A nanobody against a DUF4430 domain-containing protein

A phenylalanine at the end of a helix, flanked by a lysine and a glutamate, marked the site on this target, a DUF4430 domain-containing protein. All structures and outcomes here came from computational prediction and may not hold for real binding.

Target sequence: MRSSLFFALFSALVASVQSQSVKVTLEIDGKDFTGTIPITTGPRPVFDGTLCDAGSNSATPTTALVDASDKFEFNVQSHYDEALKDFIITAIDVDEADSAYQWNIYVNNALITNGGCHVAVTGGDQVKFALEPIQ

Starting nanobody: EVQLVESGGGLVQPGGSLTLSCAASGSGASIKVMAWYRQAPGKKRELVAEITGRMVTEYMDSVKGRFTISRDNAKNSVYLQMNSLRAEDTAVYYCAAQAIIRRRITPPHWGQGTLVTVSS

Numbering runs sequentially along each chain, without an antibody scheme. The phenylalanine, target Phe72, lay against the nanobody's Lys32 and Val33 in CDR1 and Gln98 and Ile105 in CDR3, while CDR2 paired with the charges of target Lys71 and Glu73. Each variant was made from the baseline, the best nanobody up to that point.

The first variant combined Lys32Ala with Glu58Phe. Lys32 had rested on target Phe72 and formed a salt bridge with Glu73, while Glu58 in CDR2 only grazed target Thr40. Predicted affinity decreased. Ala32 still met Phe72 and Phe58 settled against Thr40, so the missing salt bridge was a plausible cause, though the substitutions were not separated.

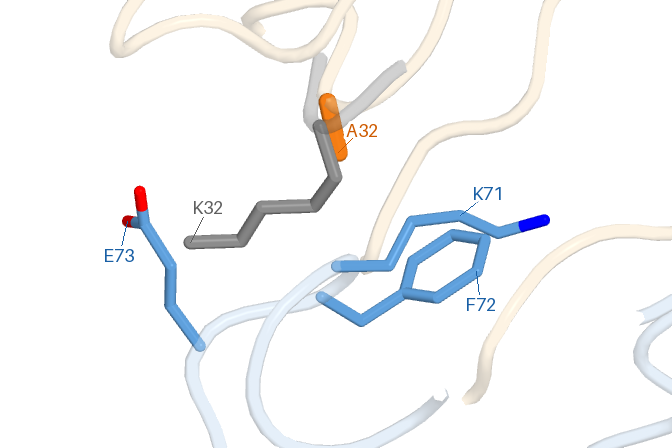
Lys32Ala, with the old side chain in gray, the new one in orange, and target Lys71, Phe72 and Glu73 in blue. Each close-up shows one of several predicted models, with close polar atoms joined by dashes; the text goes by what most predictions agree on, which may be fewer bonds.

Arg103Ile replaced a CDR3 arginine that lay against target Asp32 and shared a backbone hydrogen bond with Thr34. There was a large decrease in predicted affinity. The nanobody could not be placed reliably, leaving no contacts to explain why.

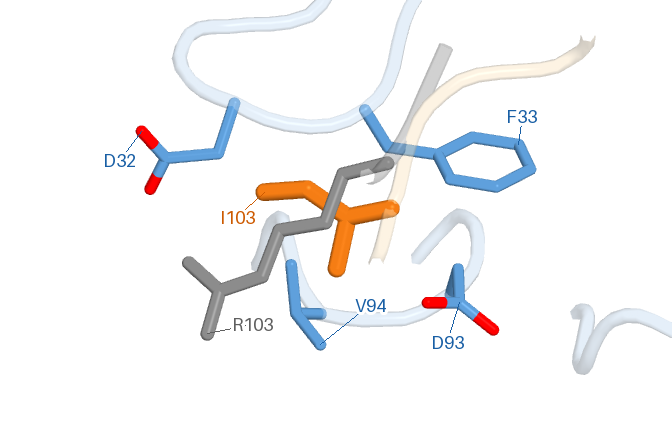
Arg103Ile beside target Asp32, Phe33, Asp93 and Val94.

Gly53Arg added a long side chain where CDR2 had just brushed target Glu73. Predicted affinity increased, and this became the baseline. Arg53 lay along Glu73 and took over the salt bridge from its neighbour Arg54, while binder Glu58 gained packing and a hydrogen bond with target Thr40. Position 53 probably offered the better approach to the carboxylate.

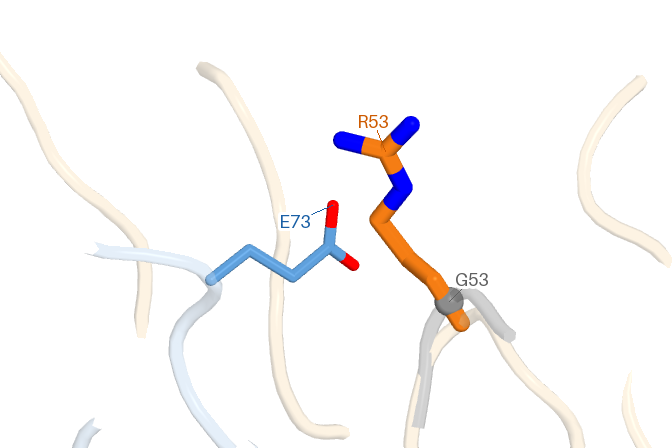
Gly53Arg with target Glu73.

Lys32Ile came together with Arg103Gly. The lysine had engaged target Phe72 and Glu73, and the arginine target Asp32, Val94 and the Thr34 backbone. The pair decreased predicted affinity. Ile32 retained Phe72 and Gly103 the backbone bond, but their other contacts disappeared, and binder Arg54 returned to Glu73 as Arg53 loosened. Losing the lysine's salt bridge was again a possible cause.

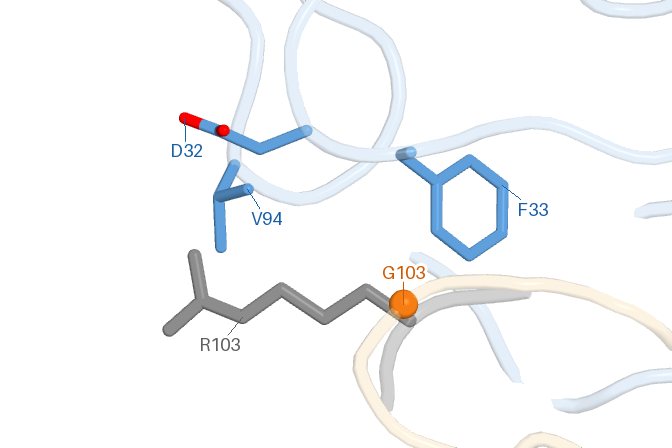
Arg103Gly near target Asp32, Phe33 and Val94.

Val56Thr altered a CDR2 residue with no persistent target contact. Predicted affinity was essentially unchanged, and the baseline stayed. The threonine also stood clear of the target, which may be why it mattered little, although binder Glu58 lost its packing against target Thr40.

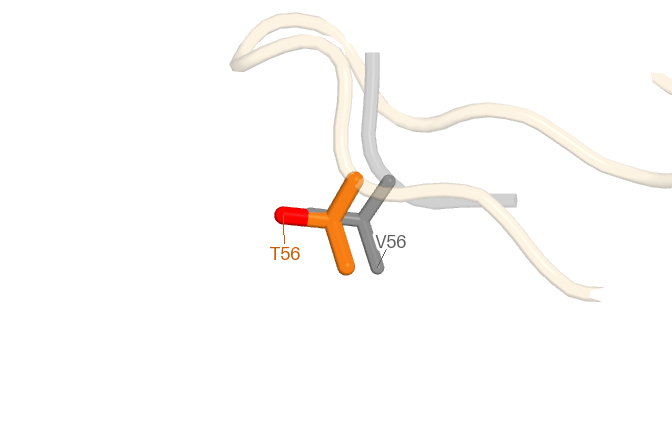
Val56Thr, with no target residue near enough to draw.

Arg53Ile removed the arginine that lay along target Glu73 and paired with its charge. A decrease in predicted affinity followed. Isoleucine scarcely reached the glutamate, and the renewed salt bridge from binder Arg54 apparently did not compensate.

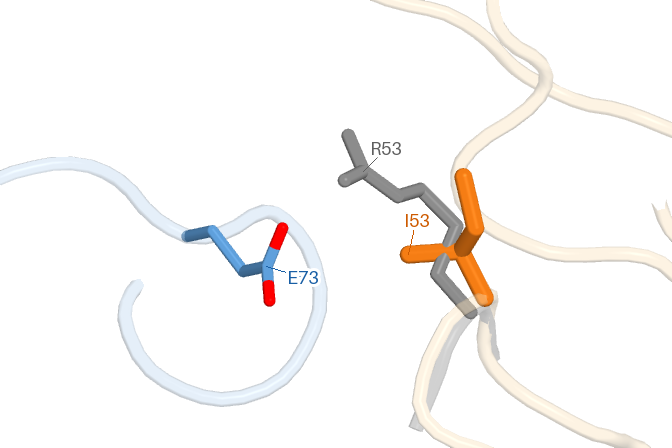
Arg53Ile with target Glu73.

Arg53Tyr exchanged the same partner of target Glu73 for an aromatic ring. Predicted affinity decreased. Tyrosine found no lasting contact and binder Arg54 again supplied a salt bridge, suggesting that bulk at position 53 could not replace a flexible, positive side chain.

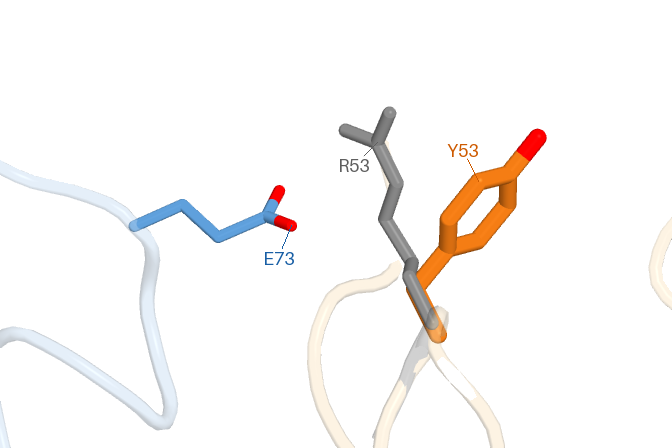
Arg53Tyr beside target Glu73.

Lys32Trp and Val33Tyr changed CDR1, where the lysine had met target Phe72 and Glu73 and the valine sat against target Lys71 and Phe72. Predicted affinity decreased sharply, and no dependable binding arrangement emerged. The large rings may have crowded the target helix, though either alone could have been responsible.

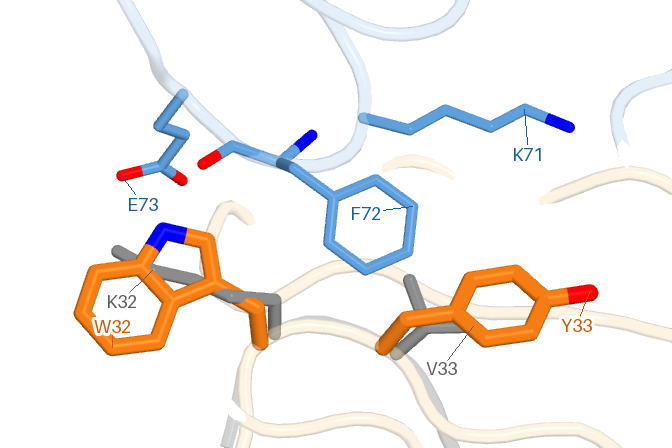
Lys32Trp and Val33Tyr with target Lys71, Phe72 and Glu73.

Arg54Tyr was paired with Arg103Lys. In the baseline, Arg54 only skimmed target Glu73, and Arg103 contacted target Asp32, Thr34 and Val94. Predicted affinity held about level, so neither was kept. Tyr54 leaned on Glu73 and hydrogen-bonded to it, and binder Lys32 drew against it too. Lys103 traded the arginine's contacts for a salt bridge with target Asp93. Gains and losses may have cancelled.

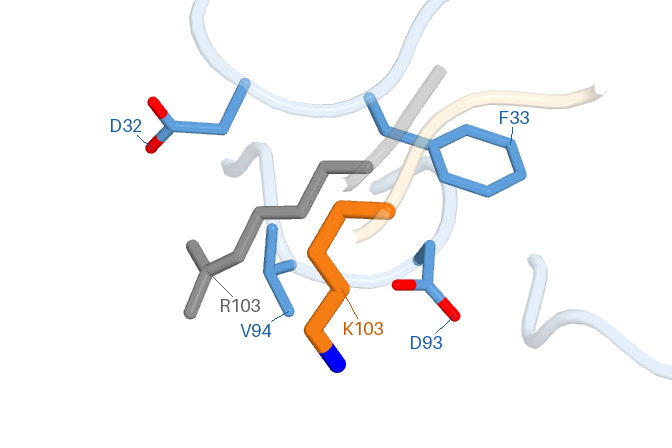
Arg103Lys among target Asp32, Phe33, Asp93 and Val94.

Arg103Trp put an indole where the arginine had rested on target Asp32 and Val94. This left predicted affinity about the same and the baseline in place. Tryptophan preserved the backbone bond to target Thr34 and lay on Phe33 and Val94, implying that a positive charge was dispensable here.

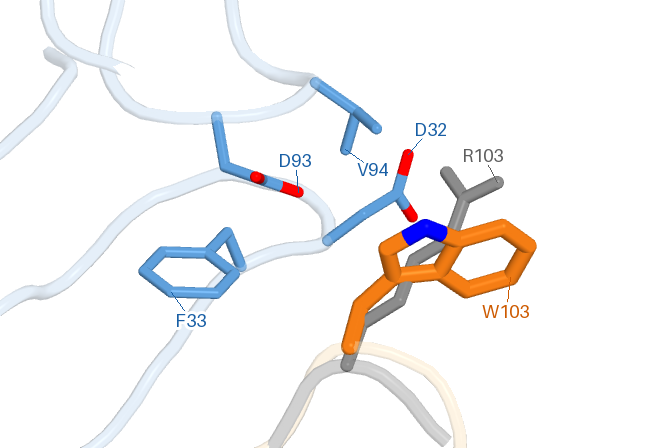
Arg103Trp with target Asp32, Phe33, Asp93 and Val94.

Arg53His and Glu58Asn changed the residues that formed a salt bridge with target Glu73 and a hydrogen bond with target Thr40, respectively. Together they decreased predicted affinity. His53 touched Glu73 and hydrogen-bonded to it, leaving the salt bridge to binder Arg54, while Asn58 lost hold of the target. Shortening either side chain, or removing its charge, could have been the cause.

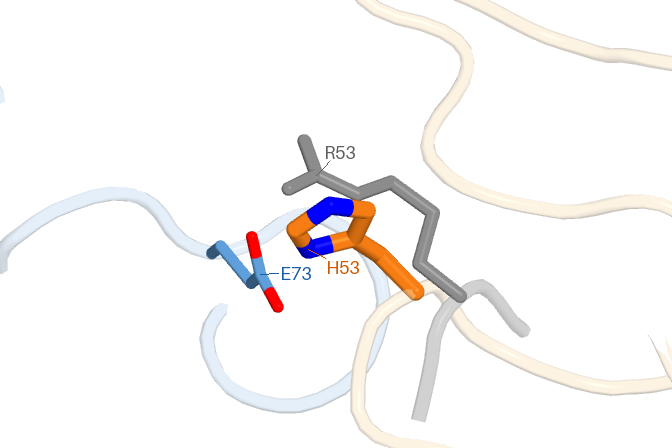
Arg53His next to target Glu73.

Ile105Tyr enlarged a CDR3 residue nestled among target Phe33, Ile37, Phe72 and Phe74, with its backbone bonded to Thr34. Predicted affinity decreased greatly. Tyrosine kept that bond and touched target Thr36, Ile37 and Phe72, but gave up Phe33 and Phe74, and binder Glu58 let go of target Thr40. The long, polar-tipped ring probably fitted this hydrophobic hollow poorly.

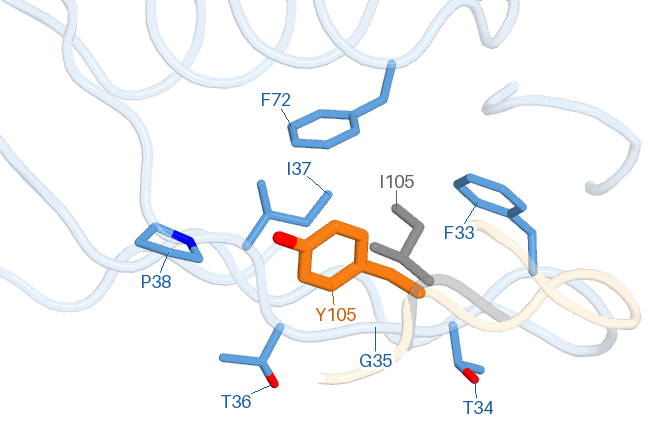
Ile105Tyr with target Phe33, Thr34, Gly35, Thr36, Ile37, Pro38 and Phe72.

Arg53Gly and Arg104Glu replaced one arginine paired with target Glu73 and another that hardly reached target Thr34. The result was a decrease in predicted affinity. Glu104 remained peripheral, Gly53 made no stable contact, binder Arg54 returned to Glu73, and binder Glu58 left target Thr40. This reversal of the earlier gain seemed the likeliest reason, though the charge switch at 104 may have contributed.

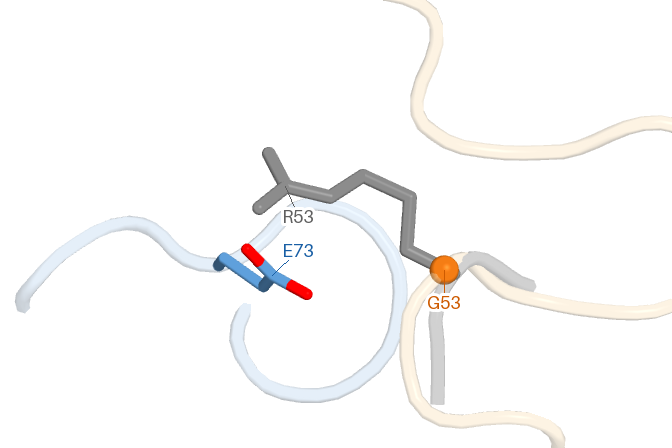
Arg53Gly with target Glu73.

Glu50Asp and Thr52Asp both faced target Lys71, which had formed a salt bridge with the glutamate and rested against the threonine. Predicted affinity increased, and both entered the baseline. Asp50 kept the bridge and Asp52 the packing, while binder Arg54 reached target Asp70 and binder Gln98 hydrogen-bonded to the backbone of target Thr36. Extra negative charge near the lysine may have helped, but neither substitution could be credited alone.

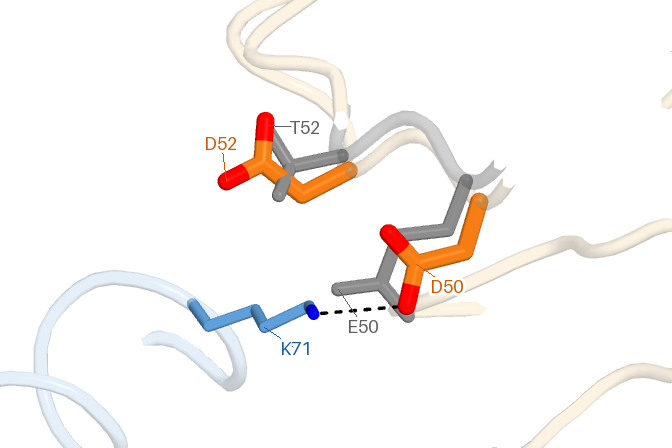
Glu50Asp and Thr52Asp with target Lys71.

Ile105Asp introduced a carboxylate where isoleucine had contacted target Phe33, Gly35, Ile37 and Phe72 and bonded to the Thr34 backbone. Predicted affinity decreased steeply. Asp105 had no steady partner, and the nanobody shifted toward target Pro38 and Lys23, pulling its Lys32 off Phe72 and Glu73. Burying a charge among nonpolar side chains was probably too costly.

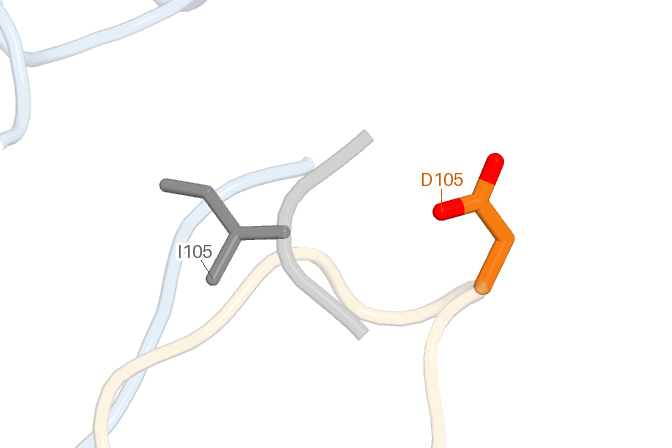
Ile105Asp, with the old binder laid onto the new pose and no target residue near enough to draw.

Arg103Gly, on its own, removed the side chain lying against target Asp32 and Val94. Predicted affinity increased, and the glycine was carried forward. Its backbone bond to target Thr34 persisted, and binder Ile105 regained target Phe74, although binder Gln98 lost its bond to target Thr36. A more flexible loop may have let Ile105 seat better. This also pointed to Lys32Ile as the liability in the earlier pair, although the baseline had since changed.

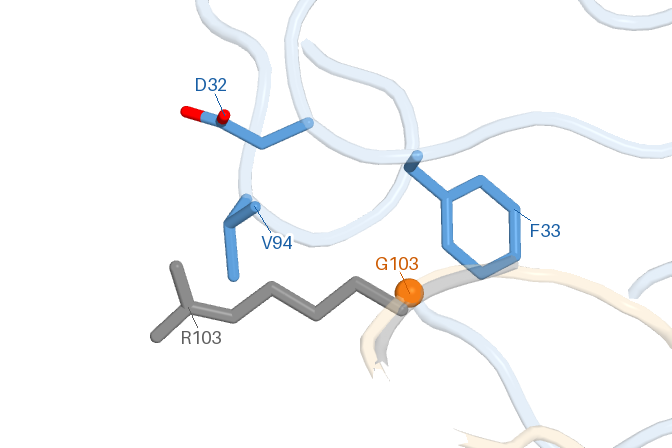
Arg103Gly beside target Asp32, Phe33 and Val94.

The best design overall carried Glu50Asp, Thr52Asp, Gly53Arg and Arg103Gly. Its predicted affinity was far above that of the starting nanobody, and its interface was modelled with confidence.

Final nanobody: EVQLVESGGGLVQPGGSLTLSCAASGSGASIKVMAWYRQAPGKKRELVADIDRRMVTEYMDSVKGRFTISRDNAKNSVYLQMNSLRAEDTAVYYCAAQAIIRGRITPPHWGQGTLVTVSS

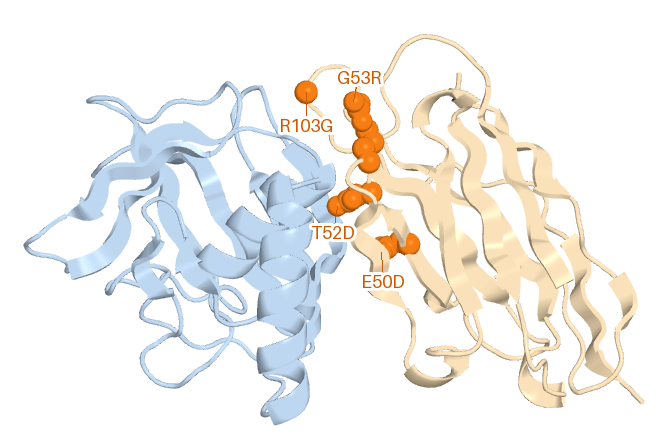
The final complex, with the target in pale blue, the binder in pale orange and the side chains that differ from the start as orange spheres.

The predictions favored a binder with a compact hydrophobic anchor, Ile105, seated among target Phe33, Ile37, Phe72 and Phe74, and with backbone hydrogen bonds from positions 103 and 105 to the target strand at Thr34. Binder Val33, Gln98 and Ile100 completed the cover over Phe72. Around that core they favored complementary charge: Lys32 and Arg53 for target Glu73, and Asp50, Asp52 and Glu58 around target Lys71, with Glu58 also bonding to target Thr40. At binder position 103, glycine was preferred, tryptophan tolerated and isoleucine strongly disfavored. The other changes to avoid were tyrosine or aspartate at 105, large aromatics at 32 and 33 together, and loss of the positive side chain at 53 or, less certainly, at 32.